Nanobody swaps against a Streptomyces arylamine N-acetyltransferase family protein

Target sequence: MTGEFVWGGGDLDFDAYLARIGVGGTVRPDLATLRAVHRGHVAAFPFENLEILLGRPVLLDVKALQDKMVAQRRGGYCYEQNLLFAAVLERIGFSFTGIGARIRMGSDKLRPVTHMALKVEADGEQWLCDVGFGGEGLLEPLPFRDGIQAGQGGWTFGIERESQDVRVLRSLHPEGWFDLYAFGPAPTGCCPPSP

Starting nanobody: QVQLVESGGGSVQAGGSLRLSCAASGTISSIDTMGWFRQAPGKEREGVAALLTGGTPKYYADSVKGRFTVSLDNAKNTVYLQMNSLKPEDTALYYCAASIKLLFGVVDEEDYDYWGQGTQVTVSA

Computed backbone of the complex, before any changes:
């Protein structure tokens, strides 16, 4: 059964967001816009997880995110960042899906899904977008292709397929590839469930 | 432990409306996603709509988009499914479900941890 999320793009003060990230001119659901917004968002909003560390409620509705991040000029943690970004992409008119991700940071232990990213369609291709990874995260969209390698901001990133539907985002360090996070279904016995 | 109790099911003619309710109780502070599934006779159970309890995103199956609306009343810990422009194809047993995970990709029943008993919706031609 197929369906889609509604991300709350209608709740944005869109002009305020664009001003906050320094993006002017015409925006369209194309790759040039996706790159500009991705880079602008990452540059404007630092990673911040103070509410989590203090045990405070983290509000994930779009109005609260915009008040915190755009109006009050604060940062956010992974879900705050990527949910605000998703609402923006919907408002611009992109087609995309959310991806749950399991943190690795060099470990191959199976962990719960505690991170998210987006798979965005632009210019006839699919792109991995993530504006909310603390540390060495993507600055701009990465082609969503197995075996891709691309340089961004002093890092080389890649996507590697590990099994039927499991993929890993990796960064290249002097010692070799370093796994950042995995996305795809968890193992359910010897074979994945059929759709 | 979380308990989910659906209500609001019934019989209605095509074109009519119904509103389903799902009251949640127990250790509900751990619930990040709530949603509705349905199972028509002789068919597999399918996802209908879902929402993040602390966020804005909402999911709708293509077959109900534009006709159904999912919403949450935080004060009552109750999720609603407003069903408008009902069709005979909407006839099913409707289940409320809850997950301890933020779900924003494909909606599968195996991602949901807690389930209600279901409430019947019957739409006659």
């Amino acid at each position: 059964m197929t369906g889609e999320f509604v991300w709350g793009g209608g709740d944005l003060d869109f002009d305020a967001y664009l001003a906050r990230i320094g993006v002017g001119g015409t925006v369209r659901p194309d790759l040039a816009t996706l790159r500009a917004v991705h880079r602008g968002h990452v540059a404007a909003f630092p990673f911040e997880n103070l509410e989590i560390l203090l045990g405070r409620p983290v509000l994930l509705d779009v109005k609260a995110l915009q008040d915190k991040m755009v109006a009050q000029r604060r940062g956010g943690y992974c879900y705050e960042q990527n949910l605000l970004f998703a609402a923006v992409l919907e408002r611009i008119g992109f087609s995309f899906t959310g991806i749950g991700a399991r943190i690795r940071m060099g470990s191959d232990k199976l962990r719960p899904v505690t991170h998210m990213a987006l798979k965005v369609e632009a210019d006839g291709e699919q792109w991995l977008c993530d504006v909310g990874f603390g540390g060495e995260g993507l600055l701009e969209p990465l082609p969503f292709r197995d075996g891709i390698q691309a340089g961004q901001g002093g890092w080389t990133f890649g996507i590697e397929r590990e099994s039927q539907d499991v993929r890993v985002l990796r960064s290249l360090h002097p010692e070799g590839w370093f796994d950042l996070y995995a996305f795809g279904p968890a193992p359910t016995g010897c074979c994945p469930p059929s759709p | 432990q979380v308990q989910l109790v659906e209500s609001g099911g019934g019989s209605v003619q095509a074109g009519g409306s119904l509103r389903l309710s799902c009251a949640a109780s127990g250790t509900i502070s751990s619930i990040d996603t709530m949603g509705w599934f349905r199972q028509a006779p002789g068919k597999e159970r399918e996802g209908v709509a879902a929402l993040l309890t602390g966020g804005t995103p909402k999911y709708y199956a293509d077959s109900v988009k534009g006709r159904f609306t999912v919403s949450l009343d935080n004060a009552k810990n109750t999720v609603y499914l407003q069903m408008n422009s009902l069709k005979p194809e909407d006839t099913a047993l409707y289940y409320c479900a809850a997950s301890i995970k933020l779900l924003f990709g494909v909606v599968d029943e195996e991602d949901y941890d807690y389930w209600g008993q279901g409430t019947q919706v019957t739409v006659s031609a």

The site combines the target's N-terminal stretch, Met1 to Trp7, with Leu59 to Val62, helical Tyr79 and Leu83, and strands around Ile99 and Met116. The binder meets it through CDR2, neighbouring framework and CDR3. Numbering is sequential along each chain, with no antibody scheme. Every structure and outcome here is computed, and none is measured.

Each round makes swaps in the parent sequence, the best binder so far.

1. How do the CDR2 swaps L52I, G55R and Y59H look for binding? Result: Poor; predicted binding deteriorates sharply, and no reliable pose emerges. The parent's Tyr59 hydrogen-bonds to target Gly3's backbone and lies along Gly3 to Phe5. Smaller, more polar histidine may cover that stretch badly, though any of the swaps could be responsible.

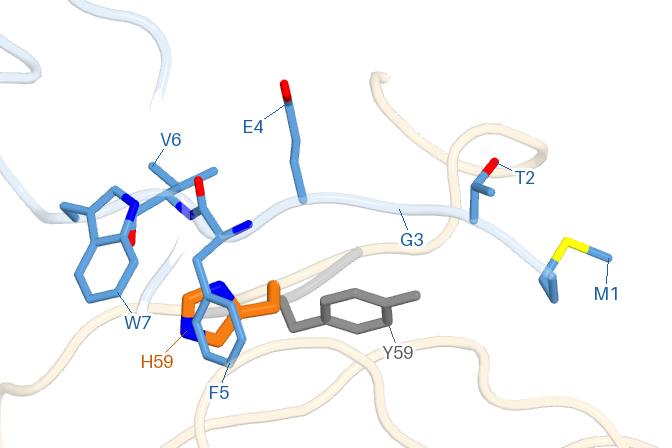
Y59H laid onto the parent's pose beside target Met1 to Trp7, with the old side chain gray, the new orange and target residues blue. In every panel, a dashed line is a polar contact in that particular model; some don't hold up in repeat predictions, and the text doesn't count them.

2. Are L102F, L103M and F104Y in CDR3 worth making? Result: Probably not; binding is predicted to fall steeply. Binder position 102 trades target Leu60 for Met116, while 103 still only grazes Phe5. Position 104 loses target Phe5 and Tyr79 and gains Leu83 and Gly98. Its new hydroxyl may suit these greasy surroundings poorly.

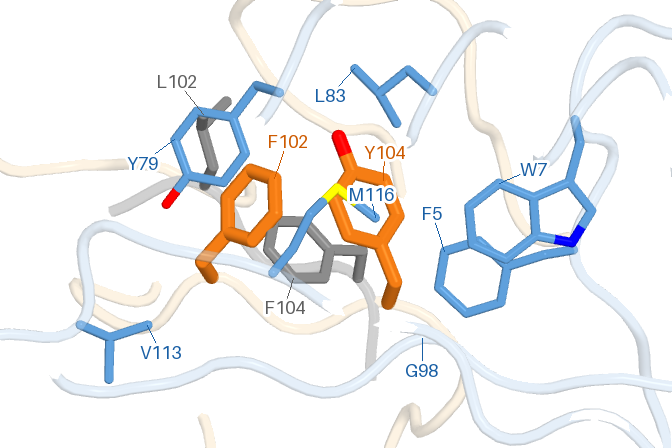
F104Y and L102F near target Phe5, Trp7, Tyr79 and Met116.

3. Is the interaction likely to be reinforced by L52E and G55S in CDR2, with E110P in CDR3? Result: No, it is predicted to be badly undermined, with no dependable pose. The parent's Leu52 just brushes target Leu83, a nonpolar neighbour where a charge could be costly. Binder Gly55 skims target Leu60 and Asp61, and Glu110 has no lasting contact.

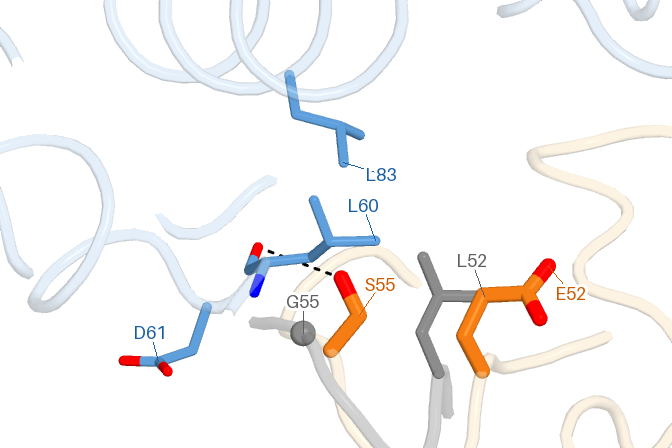
G55S and L52E near target Leu60, Asp61 and Leu83.

4. How does binding shift, if at all, with L52F and T56S in CDR2? Result: It is predicted to shift upward, and both swaps carry forward. Binder Phe52 reaches target Phe5, which binder Phe104 lets go. Ser56, like threonine, touches target Val62 and hydrogen-bonds to its backbone. The new aromatic pairing may help, but neither swap is tested alone.

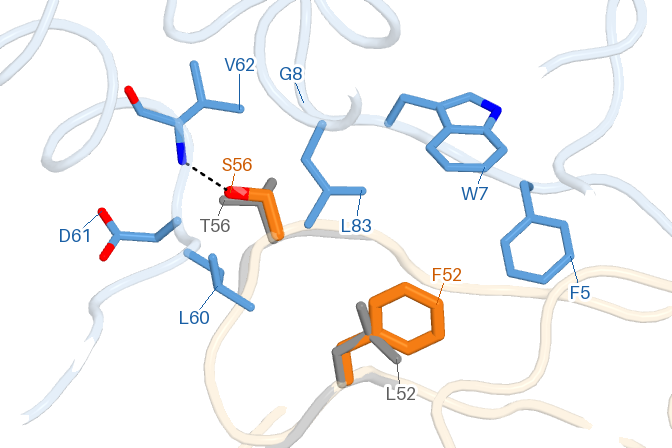
T56S and L52F near target Phe5, Trp7 and Val62.

5. What is the outlook for S56A and P57G in CDR2, plus L102Y in CDR3? Result: Poor; modelled binding drops heavily and the pose is uncertain. Alanine lacks the hydroxyl Ser56 offers target Val62, and glycine removes the ring resting on target Trp7. Tyrosine also adds bulk where binder Leu102 meets target Tyr79.

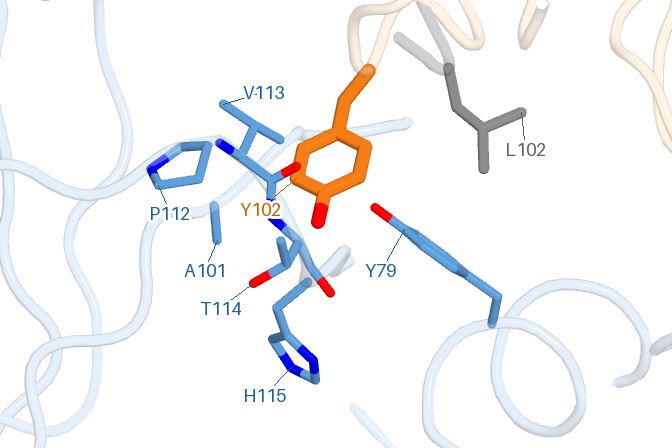
L102Y laid onto the parent's pose near target Tyr79, Val113 and His115.

6. Is it worth trying P57L and K58R in CDR2, with G105T in CDR3? Result: Probably, yes. A gain in binding is predicted, and all three join the parent sequence. Binder Leu57 touches target Phe5 as well as Trp7, plausibly covering more nonpolar surface. Arg58 keeps the backbone bond to target Val6, while Thr105 finds no stable partner. Binder Val106 gains target Phe5, and Phe104 loses Tyr79.

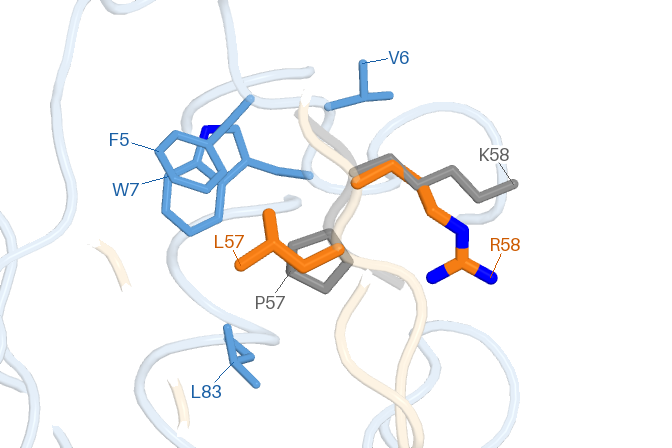
P57L and K58R beside target Phe5, Val6 and Trp7.

7. Are G54N in CDR2 and V106S in CDR3 likely to strengthen the interaction? Result: No, it is expected to weaken greatly. Binder Asn54 keeps the backbone bonds to target Leu60 and Asp61 and adds contact with Leu59, but Ser106 gives up target Phe5. That lost nonpolar contact, or strain from replacing glycine, could be the cost.

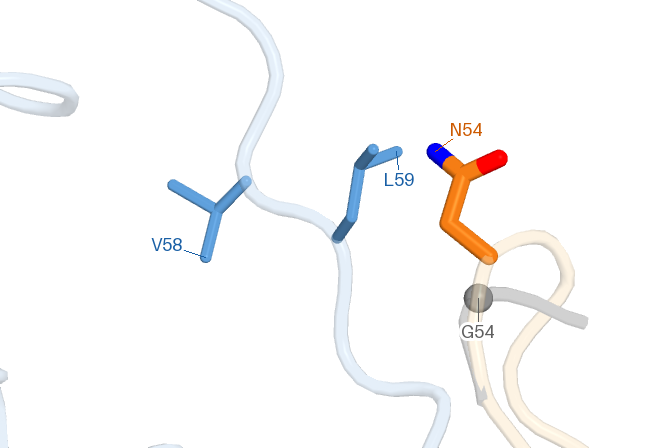
G54N beside target Val58 and Leu59.

8. Which way does binding move with G55N in CDR2 and F104Q and V106M in CDR3? Result: Far downward in the prediction, with no trustworthy pose. The parent's Phe104 nestles among target Phe5, Trp7, Gly98, Ile99 and Met116, where polar glutamine seems a poor substitute. The swaps at lightly touching Gly55 and at Val106, beside target Phe5, may contribute.

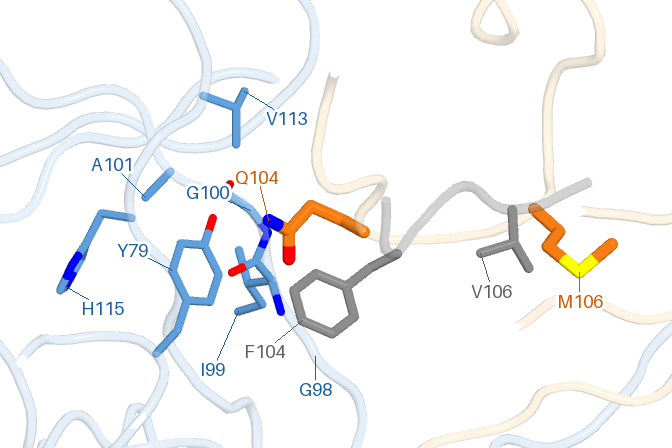
F104Q and V106M laid onto the parent's pose near target Tyr79 and Gly98 to Ala101.

9. How do L57I in CDR2 and L102F in CDR3 look? Result: Poor; predicted binding is much weaker. Binder Ile57 retains target Phe5 and Trp7, Phe102 retains Tyr79 and adds Leu60, and both reach Leu83. These added contacts do not explain the loss.

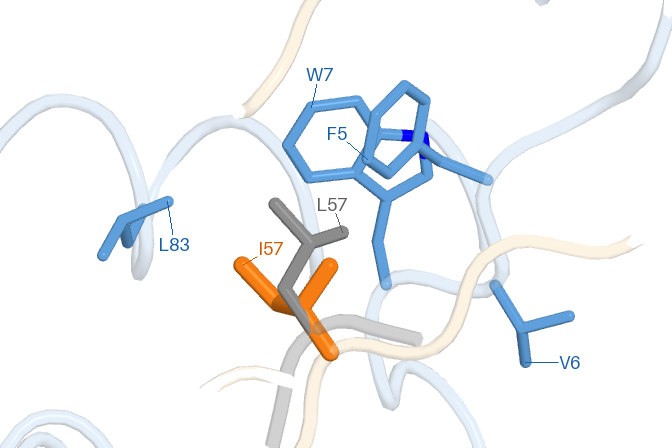
L57I near target Phe5, Trp7 and Leu83.

10. Would G54F, S56F and R58M in CDR2 pay off? Result: Probably not; a large loss is predicted, and the binder finds no convincing placement. In the parent, these positions hydrogen-bond to the target backbone at Leu60, Asp61, Val62 and Val6. Two big rings may crowd that close approach, and Phe56 has no hydroxyl.

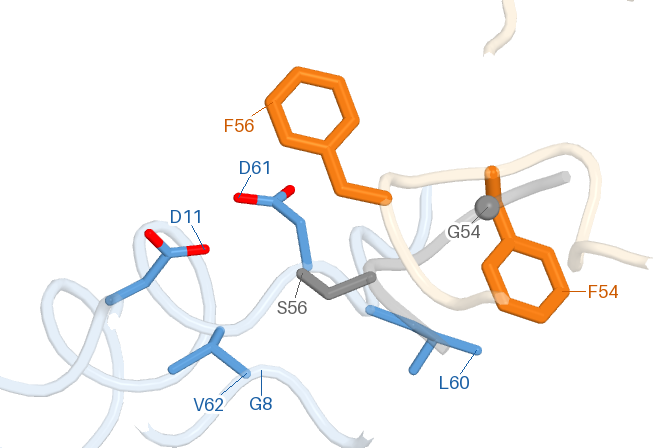
G54F and S56F laid onto the parent's pose near target Asp11 and Leu60 to Val62.

11. Should G55V and Y59W in CDR2, with V106Y in CDR3, reinforce the interaction? Result: No, the prediction has it severely undermined. Binder Val55 gains firmer contact with target Leu60, and Trp59 reaches Met1 but loses the bond to Gly3. Tyr106 leaves target Phe5, which binder Phe52 and Val107 pick up, while Phe104 trades Trp7 for Tyr79. The larger side chains may unsettle the fit.

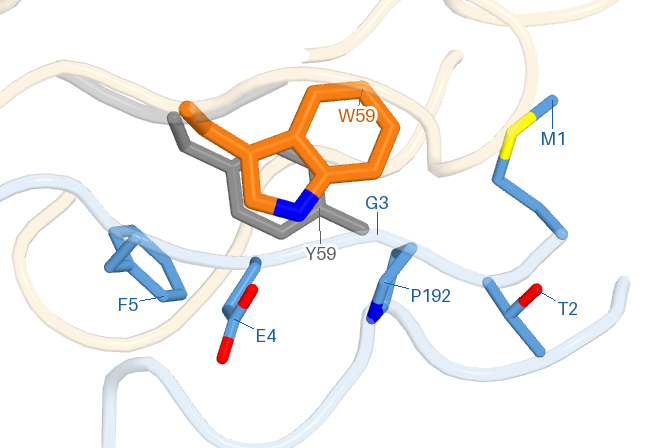
Y59W along target Met1 to Phe5.

12. How does binding respond to G54F, S56Y and L57M in CDR2? Result: Computed binding moves sharply downward. Binder Met57 keeps target Phe5 and Trp7, but Phe54 moves to Tyr79 and Leu83, and Tyr56 to Gly8. Hydrogen bonds to target Leu60, Asp61, Val62 and Gly3 vanish, suggesting that the rings displace the loop.

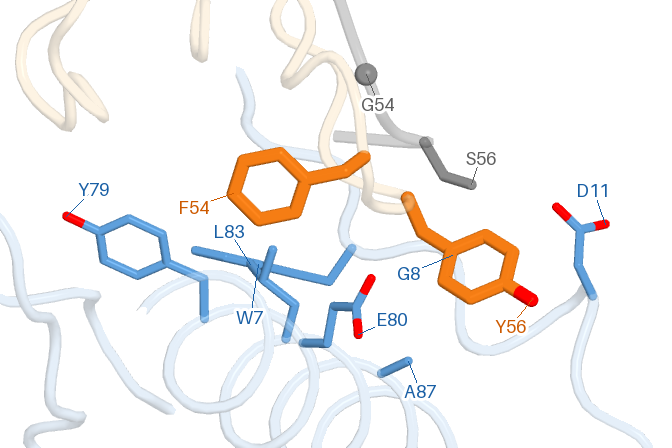
S56Y and G54F near target Gly8, Tyr79 and Leu83.

13. What are the prospects for G54A and R58K in CDR2, plus L103G in CDR3? Result: Poor; predicted binding deteriorates greatly, and the pose shifts. Binder Ala54 bonds to target Leu60 but no longer Asp61, Lys58 holds Val6, and Gly103 loses a faint touch on Phe5. Binder Phe104 and Val106 leave target Trp7 and Phe5, and Asp62 loses a bond to Thr2. Altered loop flexibility could be responsible.

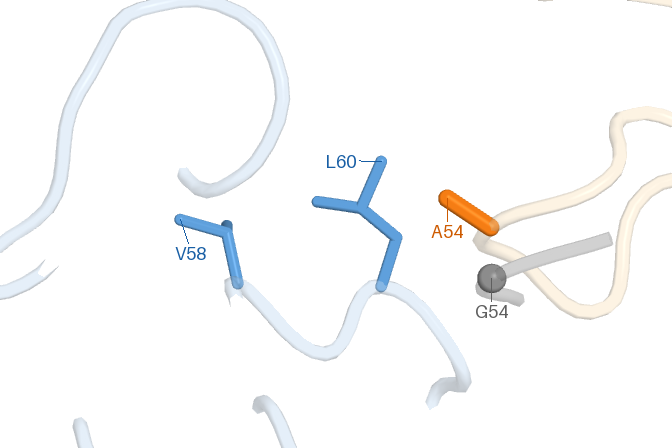
G54A beside target Val58 and Leu60.

14. Is there value in Y59F in CDR2, with L102G and F104P in CDR3? Result: Probably not; binding is predicted to plunge, leaving no credible pose. Phenylalanine removes the hydroxyl Tyr59 offers target Gly3. The CDR3 swaps strip away much of the nonpolar bulk facing target Tyr79, Trp7 and Met116, possibly the greater cost.

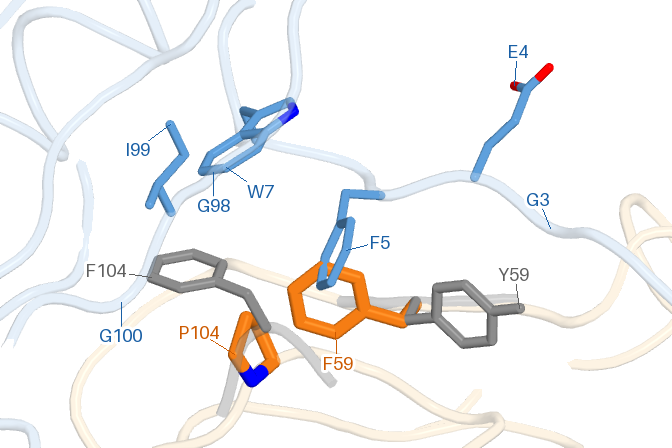
F104P and Y59F laid onto the parent's pose near target Gly3 to Phe5, Trp7 and Ile99.

15. Are F52L in CDR2 and D108E and Y112F in CDR3 likely to reinforce the interaction? Result: Yes, likely reinforced in the model, and all three are kept. Binder Phe52 has no lasting contact in this parent, whereas Leu52 meets target Leu60. Positions 108 and 112 stay off the target. Binder Phe104, Thr105 and Val107 gain target Tyr79, Ile99 and Phe5 respectively. This may outweigh losing Val106's contact with Phe5 and the bonds to target Asp61 and Gly3.

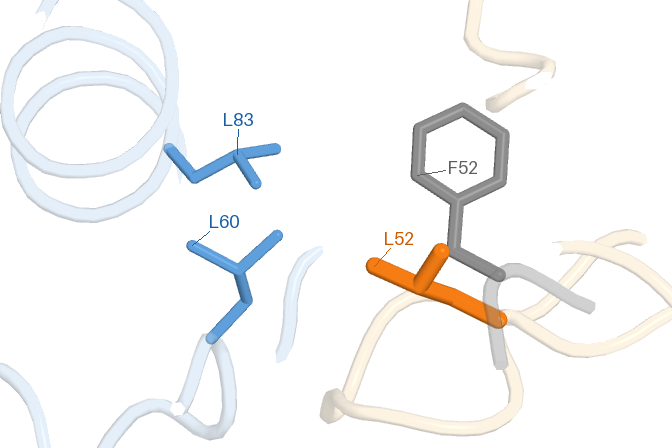
F52L near target Leu60 and Leu83.

16. How does binding shift with L52E, G54I and L57E in CDR2? Result: It is predicted to shift far downward, with no settled pose. Charges replace the leucines facing target Leu60, Phe5 and Trp7, probably a poor match for that oily surface. Branched isoleucine may also obstruct binder position 54's backbone bond to target Leu60.

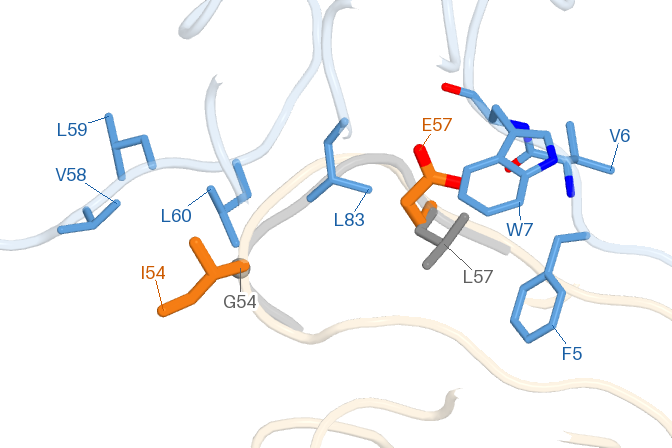
G54I and L57E laid onto the parent's pose near target Phe5, Trp7 and Leu60.

The best design comes from round 15 and carries T56S, P57L, K58R, G105T, D108E and Y112F, with Leu52 restored. It is predicted to bind far better than the start, with a confidently modelled interface.

Final nanobody: QVQLVESGGGSVQAGGSLRLSCAASGTISSIDTMGWFRQAPGKEREGVAALLTGGSLRYYADSVKGRFTVSLDNAKNTVYLQMNSLKPEDTALYYCAASIKLLFTVVEEEDFDYWGQGTQVTVSA

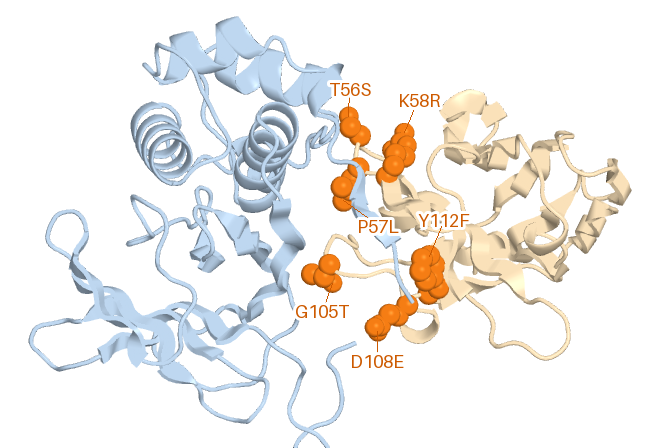
The final complex, with the target pale blue, the binder pale orange and side chains that differ from the start as orange spheres.

The predictions favor a binder that pairs backbones with the target's N-terminal stretch: Arg58 with target Val6, Tyr60 with Glu4, and Asp62 with Thr2. Binder Tyr59 lies along this stretch, and Lys65 forms a salt bridge to target Glu4. Beside the target's Leu60 to Val62, they favor small residues, with glycine at 54 and 55 and a small hydroxyl side chain at 56.

The target's nonpolar patch appears to want Phe104 among Trp7, Tyr79, Ile99 and Met116, Leu102 against Tyr79, and Leu57 over Phe5 and Trp7. Binder Leu52, Thr105 and Val107 complete the cover. The predictions argue against charge at 52 or 57, rings at 54 or 56, and replacing Tyr59, Leu102 or Phe104. Because swaps always come in groups, each preference remains an inference.